Student: The target is an Imm33-like domain-containing protein from Flavobacterium: MEWNIFEKEQKEICKKYNLEWNSVNENSMLAVNDSLFLNIEPINGLRHNRNGNIEGWYIWSGDEIPHDEENFFKSIHIYHLIDSKPEILKYLGLPVGYRFQIDSKKYEDIWFDEKVANV

The starting nanobody is: QVQLQESGGGLVQAGGSLRLSCAASGISISIYQLAWYRQTPGKQRERIAIITIGGRTNYVDSVKGRFTISRDDAKNTMYLQMNSLIPEDTAVYYCNLTNVLVRDGPEFWGRGTQVTVSS

Here is the predicted structure of the unmutated complex.
Amino acid sequence: MEWNIFEKEQKEICKKYNLEWNSVNENSMLAVNDSLFLNIEPINGLRHNRNGNIEGWYIWSGDEIPHDEENFFKSIHIYHLIDSKPEILKYLGLPVGYRFQIDSKKYEDIWFDEKVANV
Amino acid sequence: QVQLQESGGGLVQAGGSLRLSCAASGISISIYQLAWYRQTPGKQRERIAIITIGGRTNYVDSVKGRFTISRDDAKNTMYLQMNSLIPEDTAVYYCNLTNVLVRDGPEFWGRGTQVTVSS
Repeated sequence: MEWNIFEKEQKEICKKYNLEWNSVNENSMLAVNDSLFLNIEPINGLRHNRNGNIEGWYIWSGDEIPHDEENFFKSIHIYHLIDSKPEILKYLGLPVGYRFQIDSKKYEDIWFDEKVANV
Repeated sequence: QVQLQESGGGLVQAGGSLRLSCAASGISISIYQLAWYRQTPGKQRERIAIITIGGRTNYVDSVKGRFTISRDDAKNTMYLQMNSLIPEDTAVYYCNLTNVLVRDGPEFWGRGTQVTVSS
């Protein structure tokens, strides 16, 4: 699957919400919690500032405060999501400080959160 | 009940160092975004350092390179190492815990600890 397909979708999401597209490199890393891979909904993401080869994306699933867990977020390469969770890739173009929440029933909520923008 | 207790403040000469601690009880810090704020009389409380659940940090320019925030989730404690202190660092320092994993998640504040830097 060529990355350009997901970049087109990212630009479409940004256009829909009147936002500037903020690209990510598929060979960069981001952070996930294992809940993302357990078919739990909704899927949540938030974007902090980039730090070198690490995009500021943090992604997990669920709508309740999780149980306490050491090392809640673990880094992975973005290209691993192409096969495992392709449905989130179109949101990765959202600007720093933005959050998304989605499910398989076409729920989509995108918002700016000051609490994550200045990190 | 959730309680945050700052310690390690006090009087120090310019150029000196202090280490602030924030010990939490009644809650686990592992799924919280942690921050240090400070406040001088007549001014608004400002966030000076933040550390995410994933361990990423950010600082305001006035403390970059001098202050280091850290977290020890196993000890339920966060820290602020303050080096090369200057009189402008004189303030009450507060620890803050925010859950960003849910929309409008809970936020907790410590009672504050005084840091006074003499010239």

Tutor: All structures here are predicted, and every effect on binding is computed from them rather than measured.

Student: Numbering each chain sequentially, the first round makes the binder change N58→R. What happens?

Tutor: N58, in CDR2, rests against target V119. The prediction is essentially unchanged, so the starting design remains the reference. Arginine keeps that contact, and binder V100 picks up target V116, to no clear benefit.

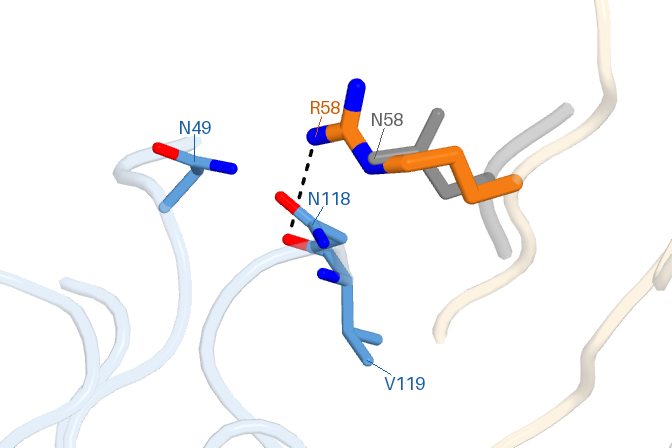
N58→R, with the old side chain gray, the new one orange, and target N49, N118 and V119 blue. In every panel, a dashed line is a polar contact in that particular model; some don't hold up in repeat predictions, and the text doesn't count them.

Student: What about V100→Y, in CDR3?

Tutor: V100 touches target L46, and its backbone hydrogen-bonds to target R99. The calculation disfavors tyrosine. No reliable pose emerges, so new contacts are unknown, but the ring may be too bulky here.

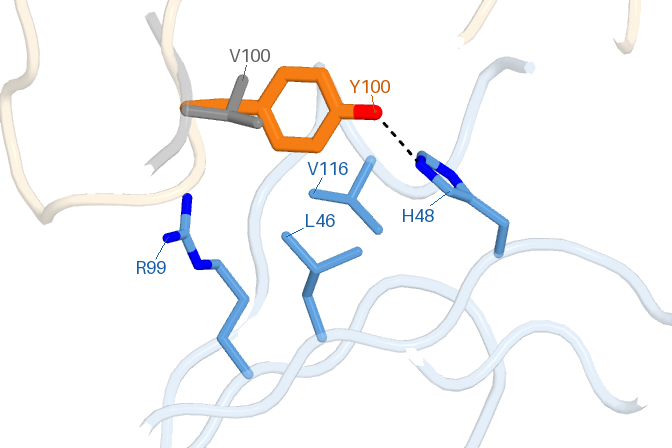
V100→Y beside target L46, H48, R99 and V116.

Student: And R56→S, in CDR2?

Tutor: R56 lies against target N51 and Y58. Serine brings a predicted loss. The binder's placement becomes uncertain, perhaps because so short a side chain cannot cover that surface.

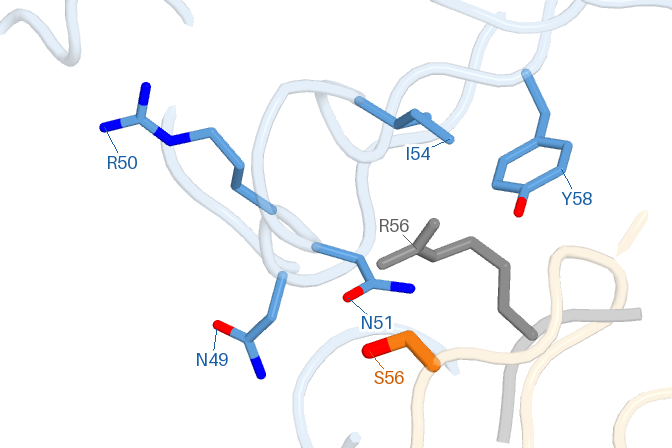
R56→S near target N51, I54 and Y58.

Student: Suppose G54→K and R56→K come together?

Tutor: G54 only grazes target Y58 and F73, while R56 meets target N51 and Y58. The pair is disfavored by the calculation. With no trustworthy pose, neither lysine can be singled out.

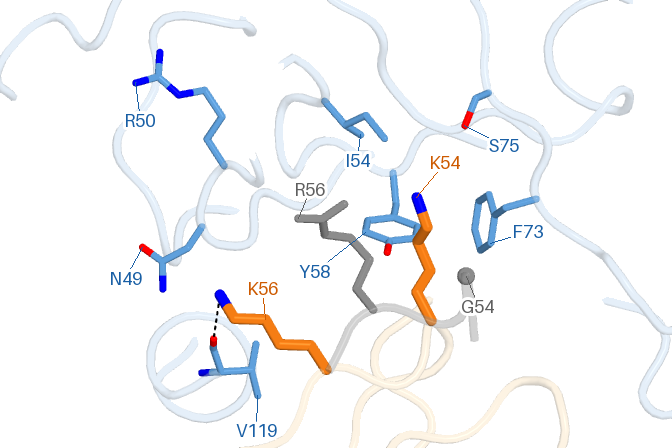
G54→K and R56→K near target N49, Y58 and F73.

Student: How do S30→H and I53→M fare?

Tutor: S30, in CDR1, hydrogen-bonds to the backbone of target E69, and I53, in CDR2, leans on target F73. The result is a predicted loss. The modelled complex is too uncertain to show why.

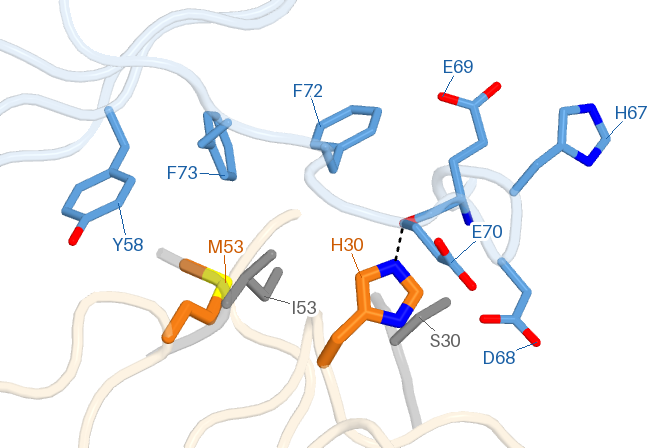
S30→H and I53→M beside target E69, F72 and F73.

Student: What of S28→T with I50→L?

Tutor: S28, in CDR1, touches and hydrogen-bonds to target D68, and I50, in CDR2, contacts target V119. The calculation disfavors these changes and finds no convincing pose. Both alter side-chain branching, so shape may matter at either site.

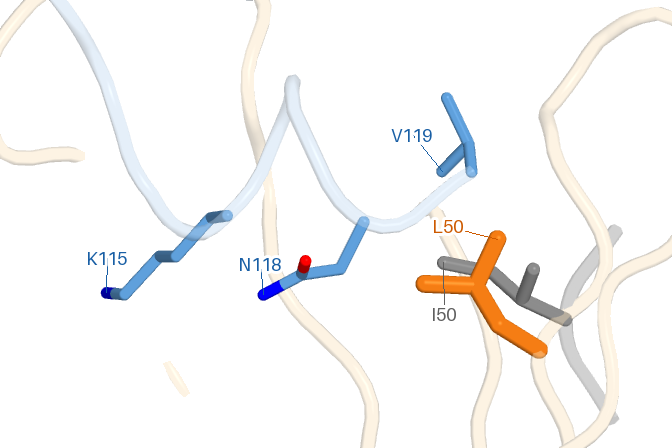
I50→L near target K115, N118 and V119.

Student: And S30→A alone?

Tutor: This removes the hydroxyl of S30, the residue bonded to target E69's backbone. The predicted effect is neutral, and the reference stays. Alanine merely brushes target D68 and E69, suggesting that the bond contributes little.

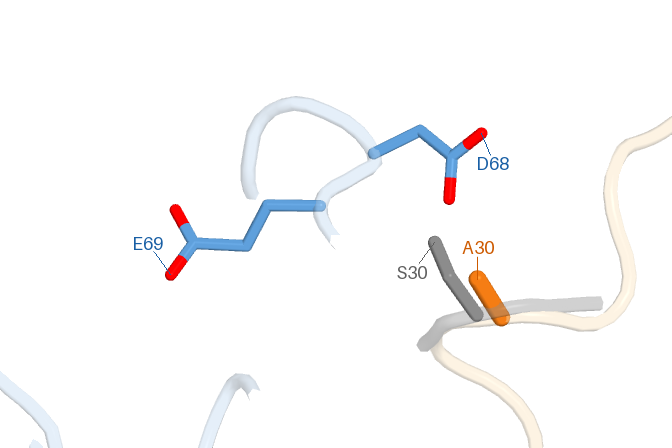
S30→A beside target D68 and E69.

Student: What do R56→F and V102→I do?

Tutor: R56 sits against target N51 and Y58, and V102, in CDR3, against target E64 and I65. Together the changes give a predicted gain and become the reference.

The binder shifts. F56 meets target N49 and V119, while I102 only skims target I65 and R99. Binder I53 moves from target F73 to Y58, and binder G54's backbone hydrogen-bonds to target N51 and Y58. Binder L101 loses its bond to target W60 and its contact with target F72. A better-seated CDR2 may outweigh those losses, though neither change is isolated.

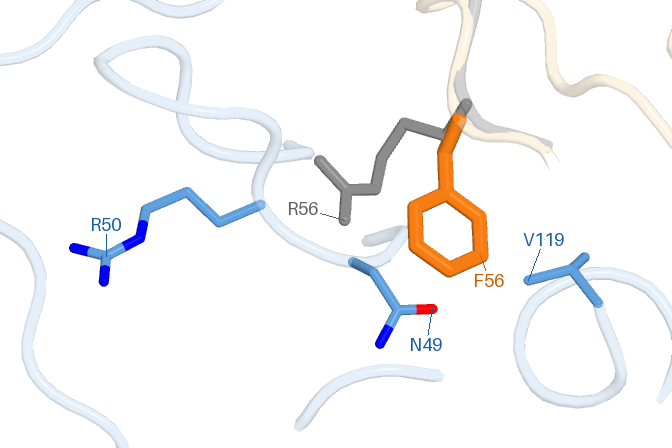
R56→F near target N49, R50 and V119, with the old binder laid onto the new pose.

Student: How about I50→P with G54→T?

Tutor: I50 touches target V119, and G54 makes those backbone bonds to target N51 and Y58. The calculation strongly favors this pair, and both join the reference.

Proline still touches target V119, and threonine both presses against and hydrogen-bonds to target Y58. Binder Q33 gains target V119, and framework R47 trades its bond to the target backbone at N118 for bonds at K115 and A117. Binder I53 and F56 release target Y58 and N49, respectively. The gain may come from threonine's mixed polar and nonpolar character suiting tyrosine, from a closer fit to the target's C-terminal end, or both.

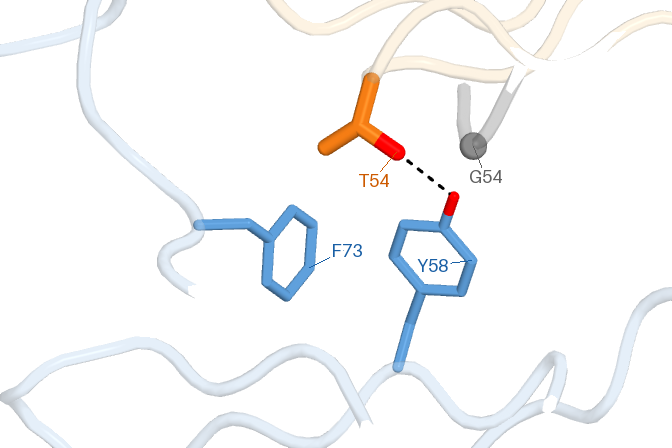
G54→T beside target Y58 and F73.

Student: What follows from F56→D and L101→F?

Tutor: F56 now lies on target N51 and I54. L101, in CDR3, nestles against target W60, F72 and F73, its backbone again bonded to W60. The predicted loss is large, with no dependable pose. Aspartate gives up a broad nonpolar face, and phenylalanine may crowd the target's aromatic rings; either could be responsible.

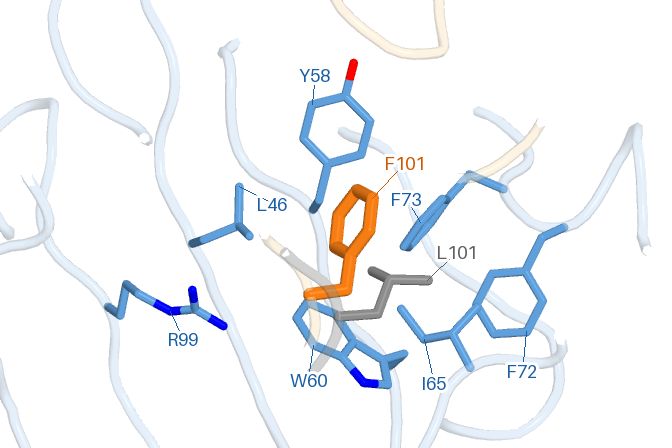
L101→F among target W60, I65, F72 and F73.

Student: And S30→R with R103→V?

Tutor: S30 now scarcely reaches target E69 and E70. R103, in CDR3, forms a salt bridge with target D109 and lies against target W111. This round is strongly disfavored by the calculation, and the binder cannot be placed reliably. Valine cannot form that salt bridge, a plausible cause, although R30 may contribute.

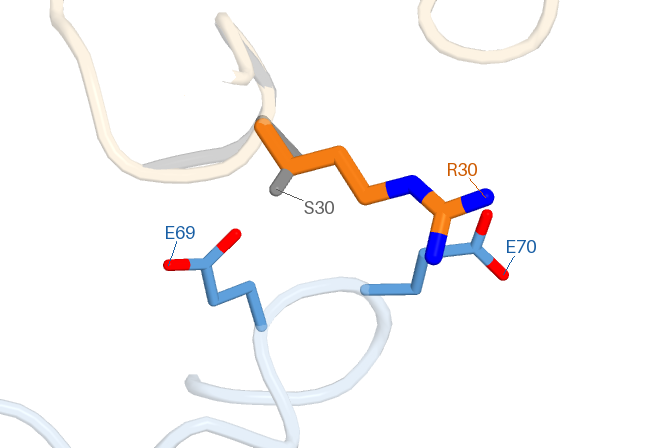
S30→R near target E69 and E70, with the variant laid onto the earlier pose.

Student: What does N99→Q do?

Tutor: N99, in CDR3, makes only glancing contact with target I65. Glutamine yields a predicted gain and enters the reference. It settles against target I65, probably because its extra methylene extends its reach. Binder T54 also gains target F73, and binder I102 gains target E64.

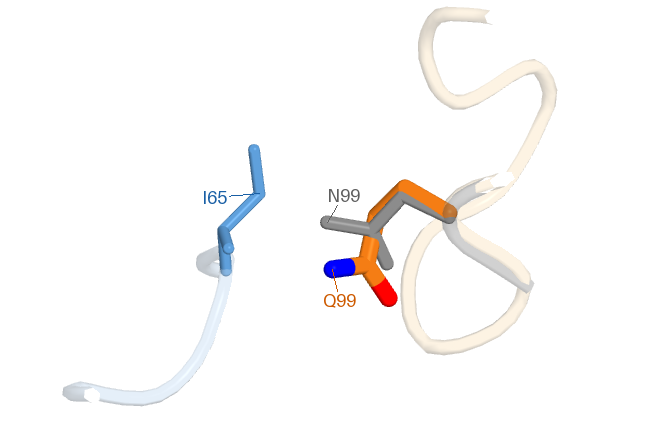
N99→Q beside target I65.

Student: What if S30→R accompanies L101→N?

Tutor: In this reference S30 hydrogen-bonds to target D68. L101 contacts target W60, P66, F72 and F73, with its backbone bond to W60. A large predicted loss results.

R30 bonds to target E69's backbone and touches target F72, while N101 touches only target W60 and I65, without the backbone bond. Binder I31 slides from target P66 to H67, binder I53 gains target F72, and binder Q99 and I102 lose target I65. A polar amide probably suits the aromatic patch poorly, but R30 appears in both this loss and the earlier one, so the cause stays open.

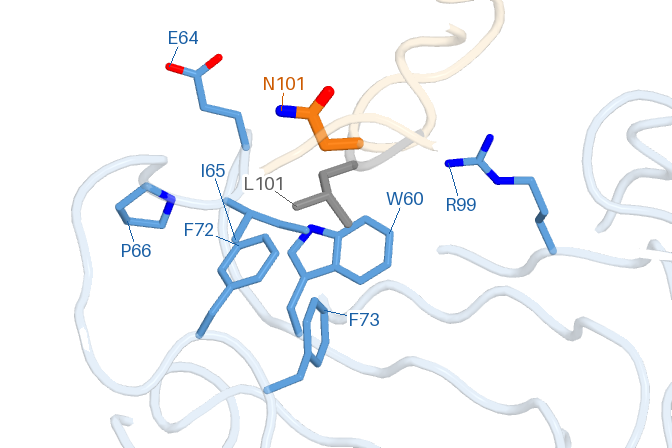
L101→N among target W60, I65, P66, F72 and F73.

Student: How do F56→Y and N58→E compare with the reference?

Tutor: F56 covers target N51 and I54. N58 now touches target N118 and V119 and bonds to N118's backbone. The calculation heavily disfavors the pair and offers no credible pose. The added hydroxyl may not fit, or glutamate may be repelled by a terminal carboxylate at target V119.

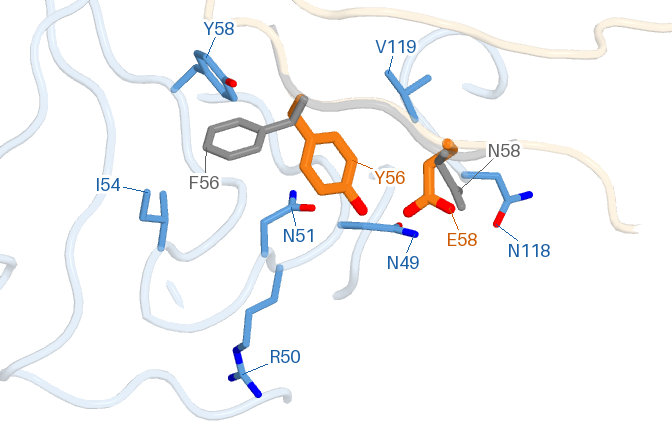
F56→Y and N58→E near target N51, I54, N118 and V119, with the variant laid onto the earlier pose.

Student: And T54→G with N58→E?

Tutor: T54 bonds to target Y58 and contacts both it and target F73, while N58 holds target N118 and V119. The predicted loss is large, and the pose is unresolved. Glycine removes threonine's side chain, but glutamate, shared with the previous round, could explain both results.

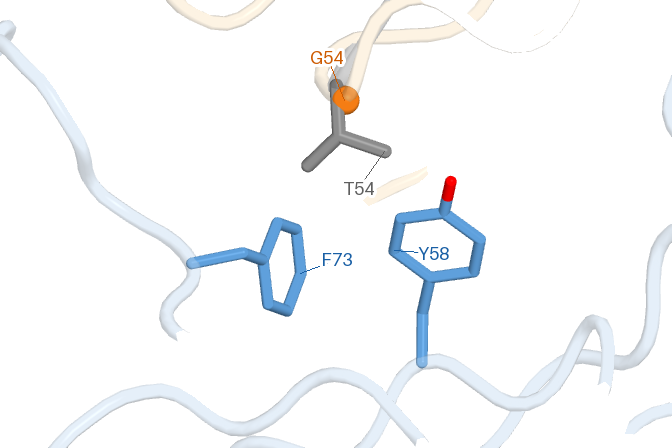
T54→G beside target Y58 and F73, with the variant laid onto the earlier pose.

Student: What about S30→N and I102→P?

Tutor: S30 bonds to target D68, and I102 rests on target E64 and I65. These changes are strongly disfavored by the calculation, leaving no reliable arrangement. Proline might distort the CDR3 backbone, though asparagine's part is unknown.

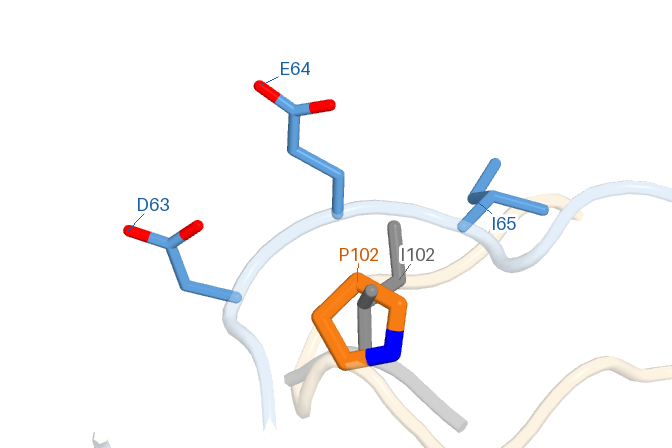
I102→P near target D63, E64 and I65, with the variant laid onto the earlier pose.

Student: What happens with P50→I and I102→V?

Tutor: P50 touches target V119, and I102 touches target E64 and I65. Restoring both starting residues causes a large predicted loss.

I50 still meets target V119, but V102 keeps only target I65. Binder Q33 loses target V119, and binder R47 returns from target K115 and A117 to N118. This reverses the rearrangement seen when proline arrived, suggesting that P50 acts through its neighbours, although valine may share responsibility.

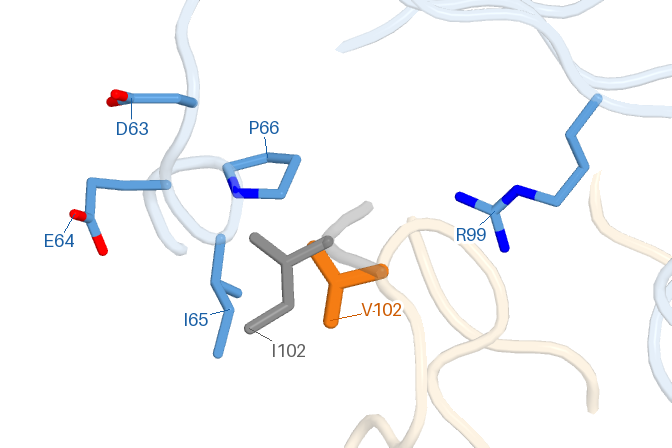
I102→V near target E64, I65 and R99.

Student: Which design comes out best overall?

Tutor: The one carrying I50→P, G54→T, R56→F, N99→Q and V102→I, a large predicted gain over the start with a confidently modelled interface: QVQLQESGGGLVQAGGSLRLSCAASGISISIYQLAWYRQTPGKQRERIAPITITGFTNYVDSVKGRFTISRDDAKNTMYLQMNSLIPEDTAVYYCNLTQVLIRDGPEFWGRGTQVTVSS

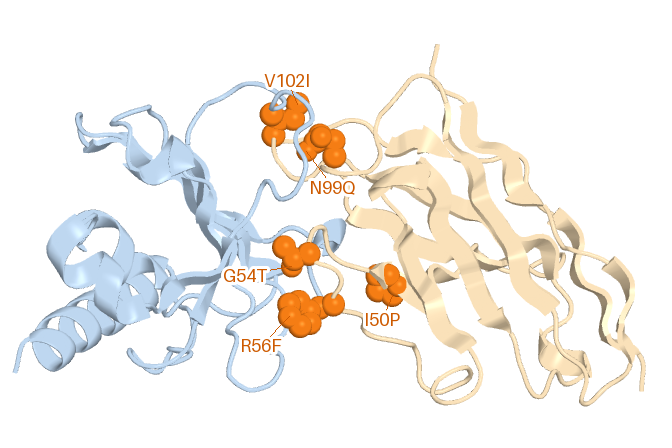
The final complex, with the target pale blue, the binder pale orange, and side chains that differ from the start as orange spheres.

Student: So what does this target want from a binder?

Tutor: In CDR3, the predictions favor aliphatic side chains: V100 against target L46 and V116, L101 on the aromatic patch of target W60, F72 and F73, and I102 on target E64 and I65. Flanking them, R103 pairs with target D109, and Q99 reaches target I65, the only gain traced to a single change.

In CDR2, they favor P50 by target V119, a small hydroxyl-bearing T54 at target Y58, and nonpolar F56 over target N51 and I54, with binder Q33 and R47 bonding to the target's C-terminal backbone. On the starting binder, alanine at 30 and arginine at 58 are tolerated.

They disfavor bulky tyrosine at binder position 100 and short serine at 56. On the less certain evidence of paired changes, they also argue against acidic residues at 56 or 58, phenylalanine or asparagine at 101, proline at 102, larger residues at 30, and giving up arginine at 103.